The target is the bacterial type IV secretion system putative lipoprotein VirB7.

Target sequence: MKKIIFITLFVFAVTACNSQQPPMNAIPENSVPSIDDRSYKLGGIGAFGEMVNVGIKKLALSAALSPEDMDALIEEATRVAKRNNVEIYREKDFLVTDLFPASVTDGKHVLVIYKGETKQEYLDLKIKKAKLVASNQYTGLAREEIARQFGAMLSYPKWKINELINNNNSE

Starting binder sequence: MSEDEKLYEELYKISSKVYSKENTEKRIKFIKKHIKRIKFAKKNGVKFPMSIREAAYNIKKAMQ

The two are predicted to dock like this:
């Protein structure tokens, strides 16, 4: 009974108030009253793990958490990922692009939820950006392309990628 | 045809404009699975502040 109700509330919490979803694949906080914050975060990892496992998403991301909160969560998050036949990678230096404001992840950790080679695709994109930065070429169309490649890796449709970039550019 | 069947046909048409046939089928299967869970919880007294139709569209949106 509790497990079934918990799983259902988790799915409901993921879908509630989605018109104001955070800029990442995070579960909206405070969408359903009385849900424990830890259970809410673990539920998000489980839902995105399920999506990655069945191939709906190539890569998914947890909410950005402080190192302390991530330390407290990581052991159970790993068990949740394993139950969904996916892996997690604790990213401490998140790939910052025009897809999301840098402040969302500054000083925080993100779990990269993946299956197969998509973790390496993410790391390769980090290297690609780093080379552009090092050669003073991380501007204009090249910079936009990095954001678009990251958005495609997260399986966003083109209209969503456009929306995210436009919203971030209105700084 | 049931209301649910009409809903899933509608969602299929929307998804198929953006995603491949294979990906669309996975997405609809995922929505159906979670709608069944929501219906089970409602039958057991859990209250949701939205209709089944609204829930399905919210799940679709979260999958993007």
């Amino acid at each position: 009974m509790k497990k079934i109700i918990f799983i259902t509330l988790f799915v409901f919490a993921v879908t509630a108030c989605n018109s104001q979803q955070p800029p990442m694949n995070a579960i909206p906080e405070n969408s359903v009253p009385s849900i424990d914050d830890r259970s809410y975060k673990l539920g998000g990892i489980g839902a995105f793990g399920e999506m990655v496992n069945v191939g709906i998403k190539k890569l998914a991301l947890s909410a950005a958490l402080s190192p302390e909160d991530m330390d407290a969560l990581i052991e159970e998050a790993t068990r949740v990922a394993k139950r969904n036949n996916v892996e997690i990678y604790r990213e401490k230096d998140f790939l910052v692009t025009d897809l999301f404001p840098a402040s969302v992840t500054d000083g925080k950790h993100v779990l990269v939820i993946y299956k197969g080679e998509t973790k390496q695709e993410y790391l390769d994109l980090k290297i690609k950006k780093a080379k552009l930065v090092a050669s003073n070429q991380y501007t204009g169309l090249a910079r936009e392309e990095i954001a678009r490649q990251f958005g495609a890796m997260l399986s966003y449709p083109k209209w969503k990628i456009n929306e995210l970039i436009n919203n971030n550019n209105s700084e | 045809m049931s209301e649910d069947e009409k809903l899933y046909e509608e969602l299929y048409k929307i998804s198929s404009k953006v995603y491949s046939k294979e990906n669309t089928e996975k997405r609809i299967k995922f929505i159906k699975k979670h709608i069944k869970r929501i219906k089970f919880a409602k039958k057991n007294g859990v209250k949701f502040p939205m209709s089944i139709r609204e829930a399905a569209y919210n799940i679709k949106k979260a999958m993007q």

All structures and binding changes here come from a computer model's assessment of each variant's interface, and none is measured.

What does the swap F48N in a binder loop do? It is predicted to diminish binding, so the starting design remains the current lead. The binder's F48 rests against the target's F12, and with asparagine there the model finds no reliable placement for the binder. A small polar amide is probably a poor substitute in this pairing of aromatic rings.

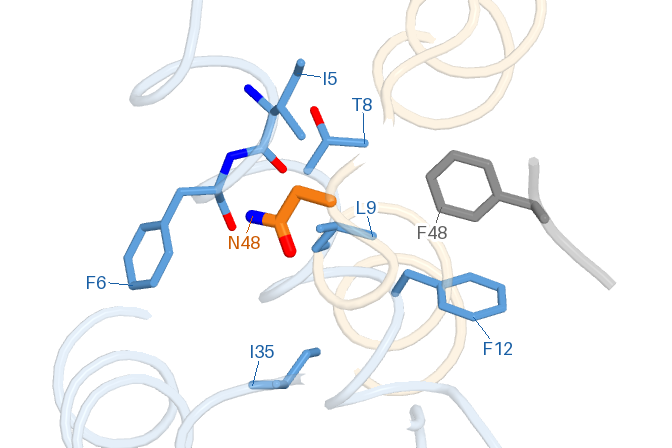
F48N is overlaid on the earlier pose near target T8, L9 and F12, with the old side chain gray, the new one orange and target residues blue. Dashes in these pictures mark polar contacts in a single prediction; the text goes by what most predictions agree on, which may be fewer bonds.

How does K26T/I59V, in the binder's second and third helices, compare? This design ranks worse and is set aside. Binder K26 only grazes target V54, G55 and I56, while binder I59 has no consistent partner. The variant's position is uncertain, and such faint starting contacts do not explain the drop or show which swap causes it.

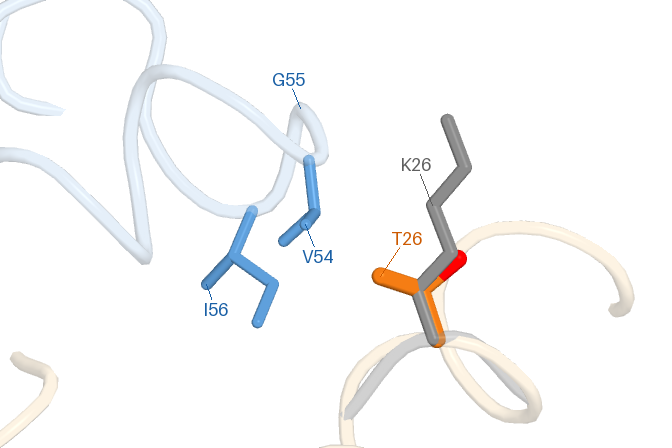
K26T is overlaid on the earlier pose beside target V54, G55 and I56.

What if the binder loop takes M50F? The swap is expected to enhance affinity, and this design becomes the current lead. The methionine makes no lasting contact, whereas the phenylalanine lies against T15 in a target helix. Its broad, rigid ring may cover that surface more steadily than a flexible chain can.

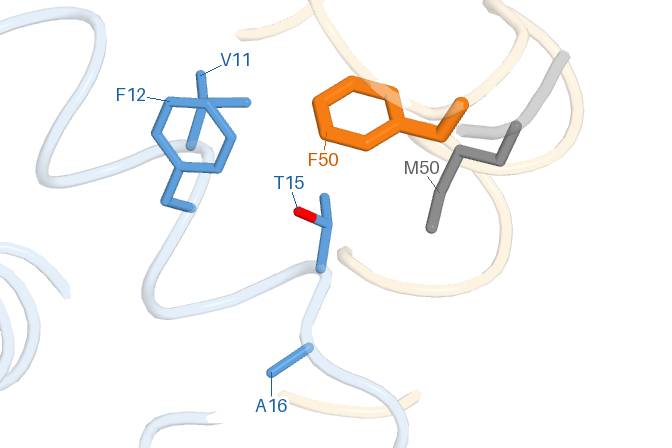
M50F is shown with target V11, F12, T15 and A16.

Does N58S in the binder's third helix make a difference? It scores about level with the current lead and is not kept. Binder N58 touches target T15 and hydrogen-bonds to its backbone, while the shorter serine just brushes target V14, N18 and I27. Binder F50 also leaves T15, but binder P49 meets target S31, which may offset the losses.

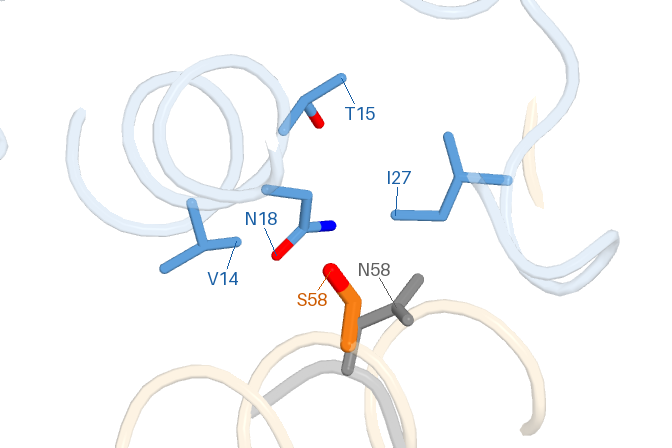
N58S appears among target V14, T15, N18 and I27.

What follows from R37T in the binder's second helix? The design is predicted to bind far more weakly, so arginine stays. R37 lies along target I7 and forms a salt bridge with target E50, using both its long hydrocarbon stem and its charged tip. Threonine leaves the binder without a dependable pose. It may be too short to reach these partners, and its branched shape is also less suited to a helix.

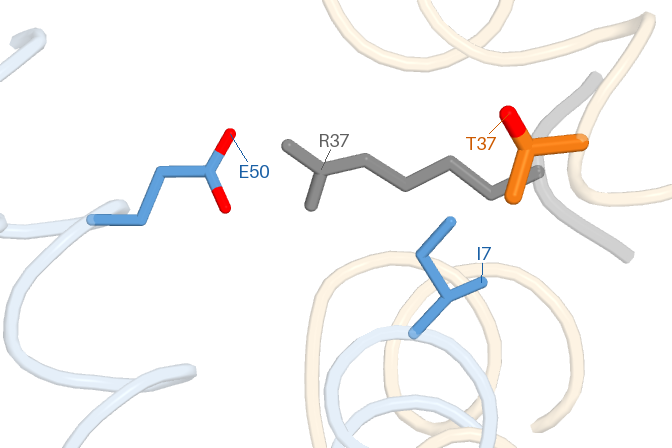
R37T is superimposed on the earlier pose next to target I7 and E50.

How does the binder fare with F48M/K61Y? It scores below the current lead, and neither swap is retained. The binder's F48 contacts target V11 and F12, but methionine finds no regular partner. In the third helix, binder K61 only skims target N18, whereas tyrosine sits against the target's A47, F48 and M51 in a different binding arrangement. New contacts need not mean improvement when the whole binder moves, though the two swaps cannot be judged separately.

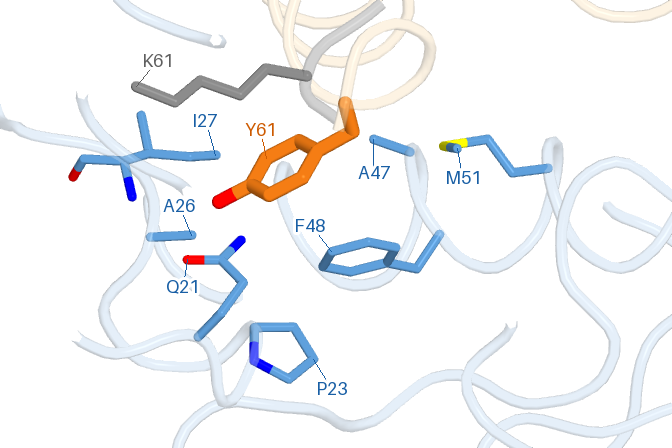
K61Y is shown near target A47, F48 and M51, with the old binder overlaid on the new pose.

What happens with N58W in the binder? Tryptophan is expected to reduce affinity, and the current lead stands. It contacts target V11 in place of asparagine's hydrogen bond and packing at target T15. The binder shifts, separating its F48 from target F12 and its F50 from T15. The large ring seems to be accommodated at the loop's expense.

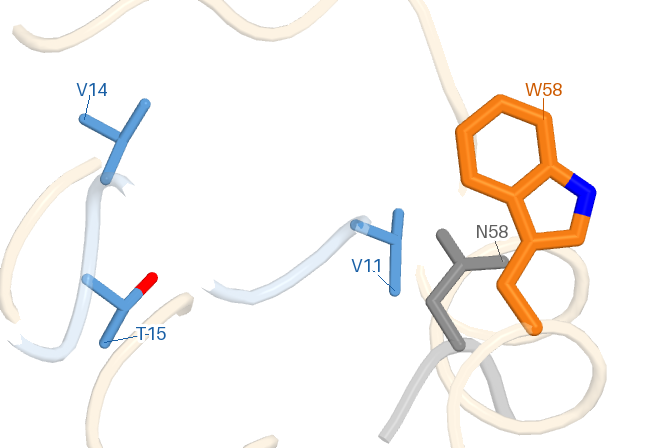
N58W is drawn with target V11, V14 and T15.

Where does F50N leave the binder? It ranks far worse, so phenylalanine is retained. F50 lies against target T15, and with asparagine the model cannot settle on a binding arrangement. Since methionine also trails phenylalanine here, the position appears to favor a nonpolar side chain that can hold against the target helix.

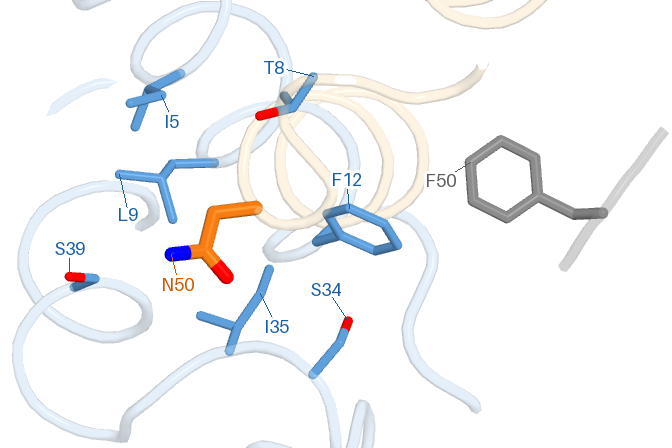
F50N is overlaid on the earlier pose, with target T8, L9, F12 and I35 among the residues drawn.

What is the effect of H34N/M63D on the binder? The pair is predicted to diminish binding sharply and is dropped. Binder H34 touches target F10 and hydrogen-bonds to target E50, while binder M63 nestles against target M51 and I56. The variant has no trustworthy pose. Placing a charged aspartate by those nonpolar side chains is plausibly costly, but removing the histidine ring may matter too.

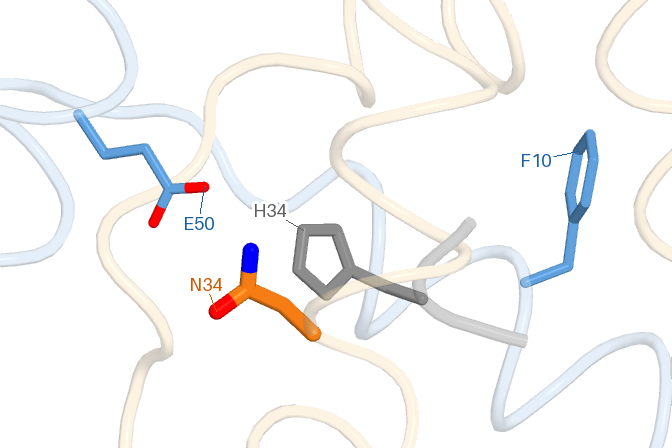
H34N is shown beside target F10 and E50.

What about Q64I, at the binder's last residue? This design scores far above the current lead and takes its place. Both residues make a backbone hydrogen bond to target K57, but glutamine rests only on target W159, while isoleucine also reaches target Y156 and K160. A nonpolar side chain likely suits these rings and the lysine's hydrocarbon stem.

Elsewhere, binder Y19 meets target P157, binder K26 meets target I56, and binder N23 hydrogen-bonds to the I56 backbone. Binder F30 lets go of target F10, and binder F48 of target V11.

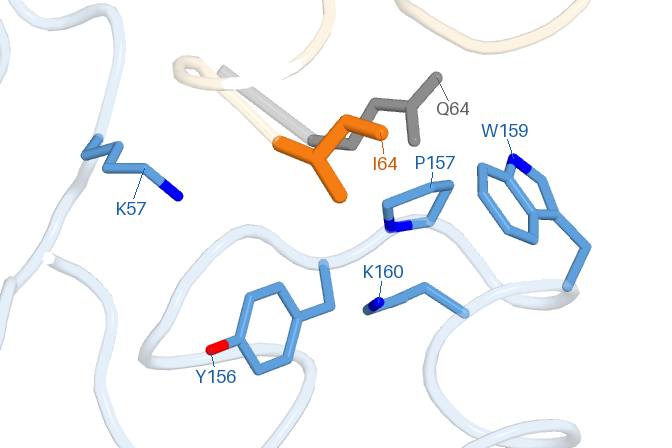
Q64I appears with target K57, Y156, P157, W159 and K160.

How does the binder respond to V18L/R27D? It is predicted to bind much more weakly, and both swaps are discarded. V18, in the binder's first helix, touches target P157. Binder R27 leans on target I56, close to the like charge of target K57. Aspartate would remove that repulsion, yet the variant cannot be placed with confidence. Lost packing on I56 or crowding by the larger leucine could be responsible.

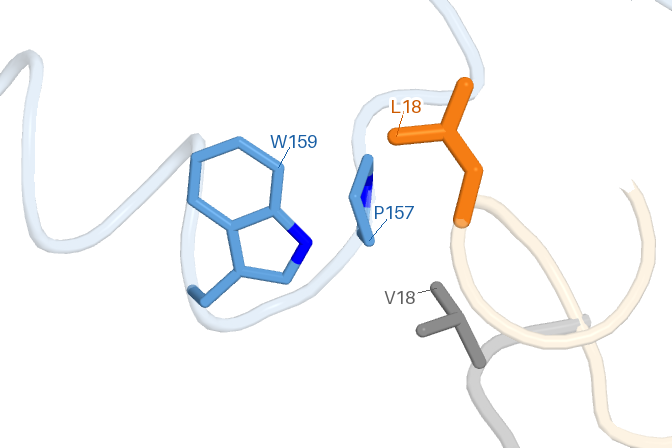
V18L is superimposed on the earlier pose near target P157 and W159.

What comes of N23Q/N58L in the binder? Together the swaps are predicted to boost binding, making this design the current lead. At position 23, the hydrogen bond moves from the backbone of target I56 to that of G55. Binder N58 lies against target V14, whereas leucine only grazes V14 and T15.

Binder R27 gains a hydrogen bond to the I56 backbone and is no longer close to target K57. Binder F48 and P49 pick up target V11 and S31, respectively, while binder K26 loses its hold on target V54 and I56. The benefit may lie in these wider adjustments, and neither swap can claim it alone.

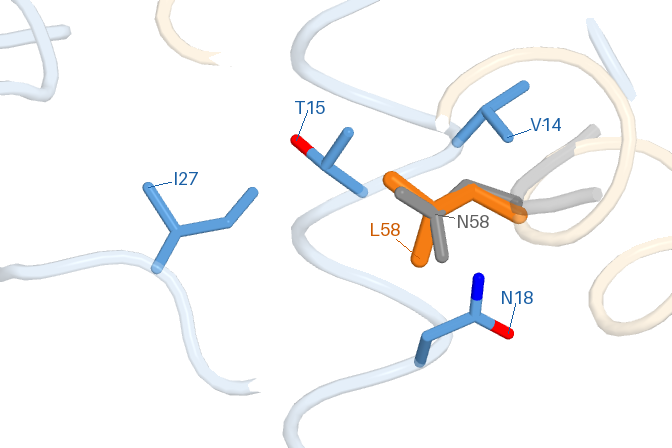
N58L is drawn among target V14, T15, N18 and I27.

Does P49K in the binder loop change the picture? Predicted binding is about the same, so proline stays. P49 touches target S31 and V32, while lysine keeps the S31 contact and adds a hydrogen bond between their backbones. That gain may be balanced by binder R37 losing its salt bridge to target E50 and binder F40 parting from target I4.

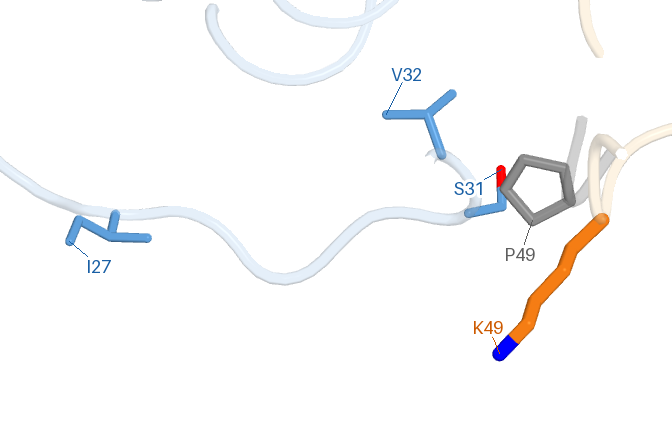
P49K is shown with target I27, S31 and V32.

What does V18D do in the binder's first helix? It ranks alongside the current lead and is not adopted. Like valine, aspartate rests on target P157, and it adds a hydrogen bond to target W159, while binder P49 loses target S31. A charge seems tolerable here, perhaps because it finds a polar partner.

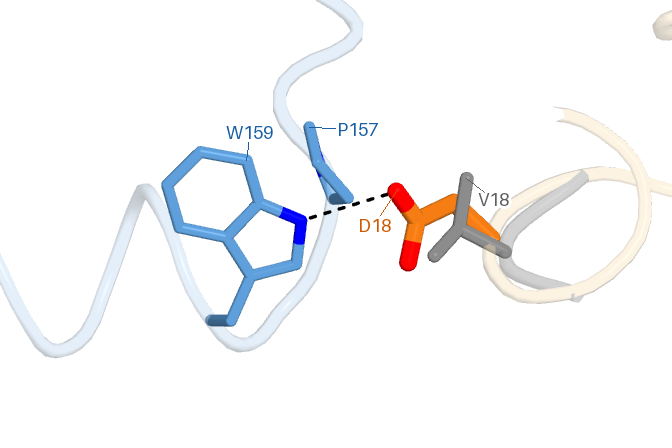
V18D appears beside target P157 and W159.

How does M63L, near the binder's end, turn out? It is expected to reduce affinity, so methionine remains. Leucine still contacts target M51 and I56, but binder positions 63 and 64 both lose their backbone hydrogen bonds to target K57. Binder I64 also leaves target W159, and binder F50 leaves target T15. New contacts from binder V46, F48 and P49 to target I4, T8 and F12 apparently do not compensate. Unbranched methionine may let the end of the chain seat more closely.

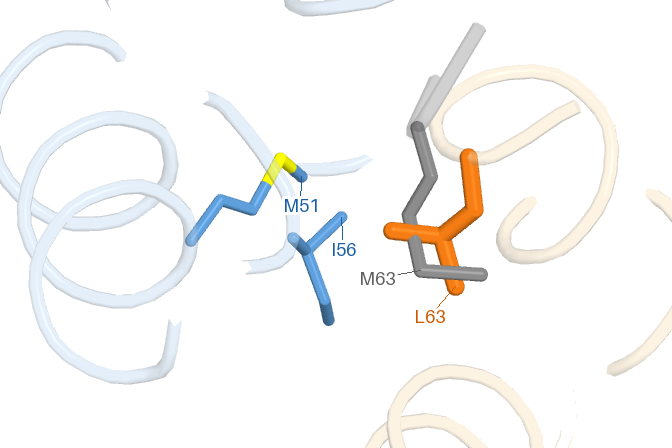
M63L is drawn with target M51 and I56.

What if the binder carries N44R/P49K? Expected affinity hardly changes, and the current lead is kept. At binder position 44, arginine touches target I4 just as asparagine does. Lysine this time has no stable partner in place of proline's contacts with target S31 and V32, and binder M63 loses its backbone hydrogen bond to target K57. Both designs with P49K suggest that the proline is dispensable.

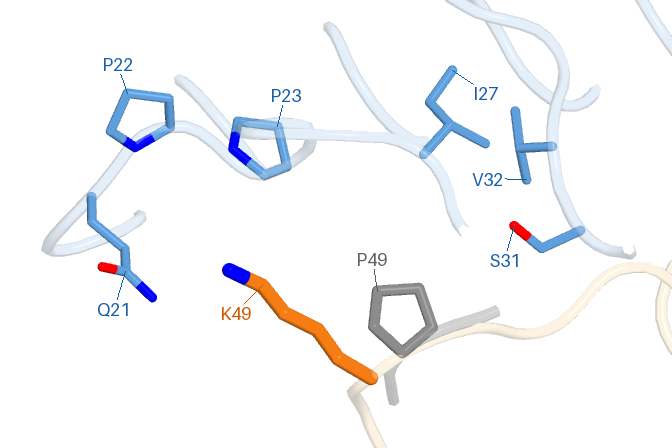
P49K is shown with target Q21, P22, P23, I27, S31 and V32.

Where does the binder stand with R27Y/F50M? It scores far below the current lead, and neither swap goes forward. Tyrosine keeps arginine's packing on target I56 but lacks its hydrogen bond to that backbone. Methionine contacts target I7 instead of phenylalanine's partners, V11 and T15. As the binder shifts, its Q23 bonds to the I56 backbone, while its P49 and I59 lose target S31 and V14. The earlier comparison at position 50 suggests that methionine contributes, but tyrosine's share is unknown.

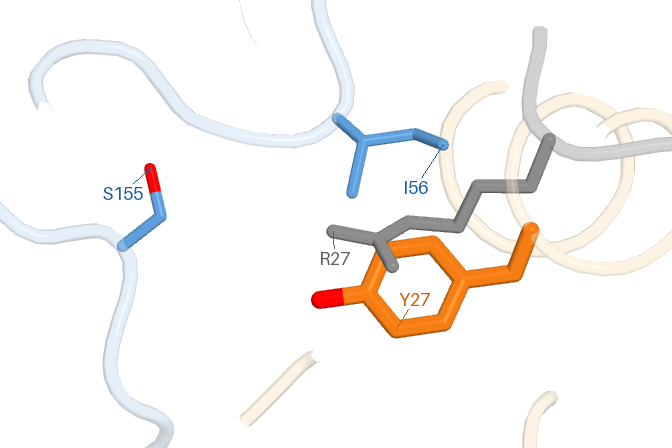
R27Y appears near target I56 and S155.

How does F50I in the binder loop compare? The design ranks about the same, and phenylalanine stays. Isoleucine holds on to target T15 but not V11. Binder P49 also loses target S31, and binder M63 its backbone hydrogen bond to target K57. An aromatic ring thus seems optional, provided a nonpolar side chain still reaches T15.

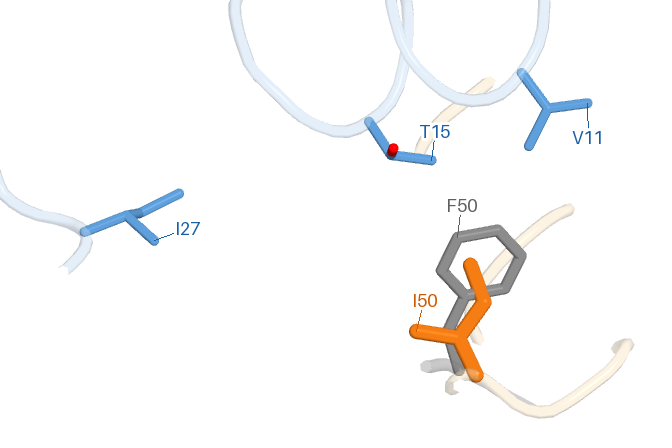
F50I is drawn beside target V11, T15 and I27.

What results from R37Q in the binder? It is predicted to bind about as tightly as the current lead, which is retained. Glutamine preserves the contact with target I7 without the salt bridge to target E50, and binder P49 slips off target S31. Set beside threonine's large drop in an earlier design, this suggests that reach or helix compatibility matters more here than charge.

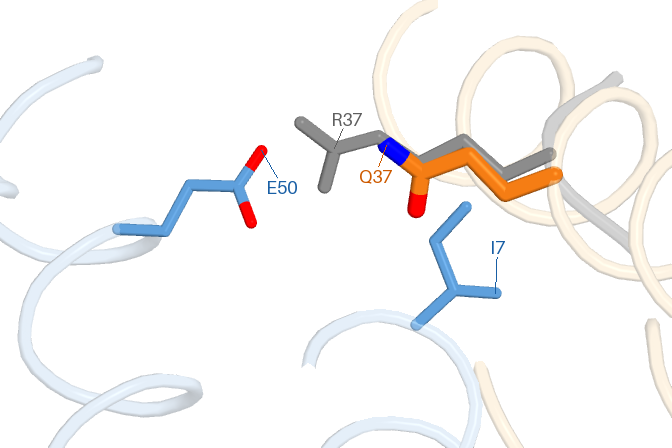
R37Q is shown next to target I7 and E50.

The best design overall carries N23Q/M50F/N58L/Q64I and ranks far better than the start, with a confidently predicted interface.

Final binder sequence: MSEDEKLYEELYKISSKVYSKEQTEKRIKFIKKHIKRIKFAKKNGVKFPFSIREAAYLIKKAMI

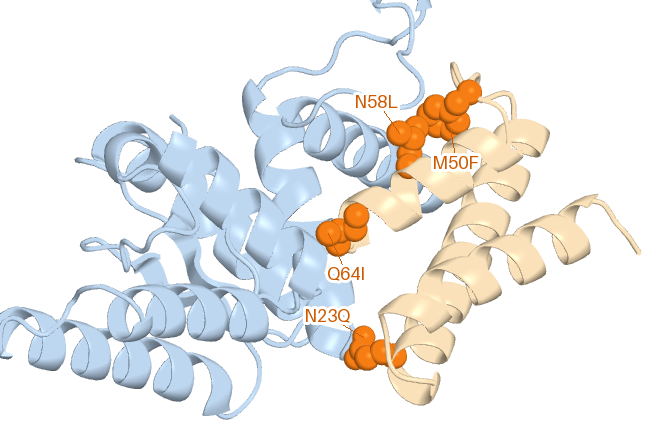
The final complex has the target in pale blue and the binder in pale orange, with side chains that differ from the start as orange spheres.

The predictions favor a binder that covers the target's helical stretch from I4 to T15, its M51 and I56 patch, and the region around W159. The clearest gains come from nonpolar side chains: isoleucine at binder position 64, against target W159 and K160, and phenylalanine at 50, against target T15, where isoleucine does about as well. They also favor keeping binder F48 by the target helix and binder M63 on M51 and I56, with the binder's terminal backbone bonded to target K57.

In the binder's second helix, the favored design has Q23 and R27 bonding to the backbone of target G55 and I56. Binder F30, K33 and H34 gather around target E50, though none of these five is tested alone. Binder position 37 appears to need a long side chain, arginine or glutamine, that reaches target I7. Binder positions 18, 44 and 49 tolerate the charged residues tried there.

The predictions argue against asparagine at binder positions 48 and 50, threonine at 37, tryptophan at 58 and leucine at 63. Aspartate at 27 or 63, facing target I56, also looks unfavorable, although that evidence comes only from paired swaps.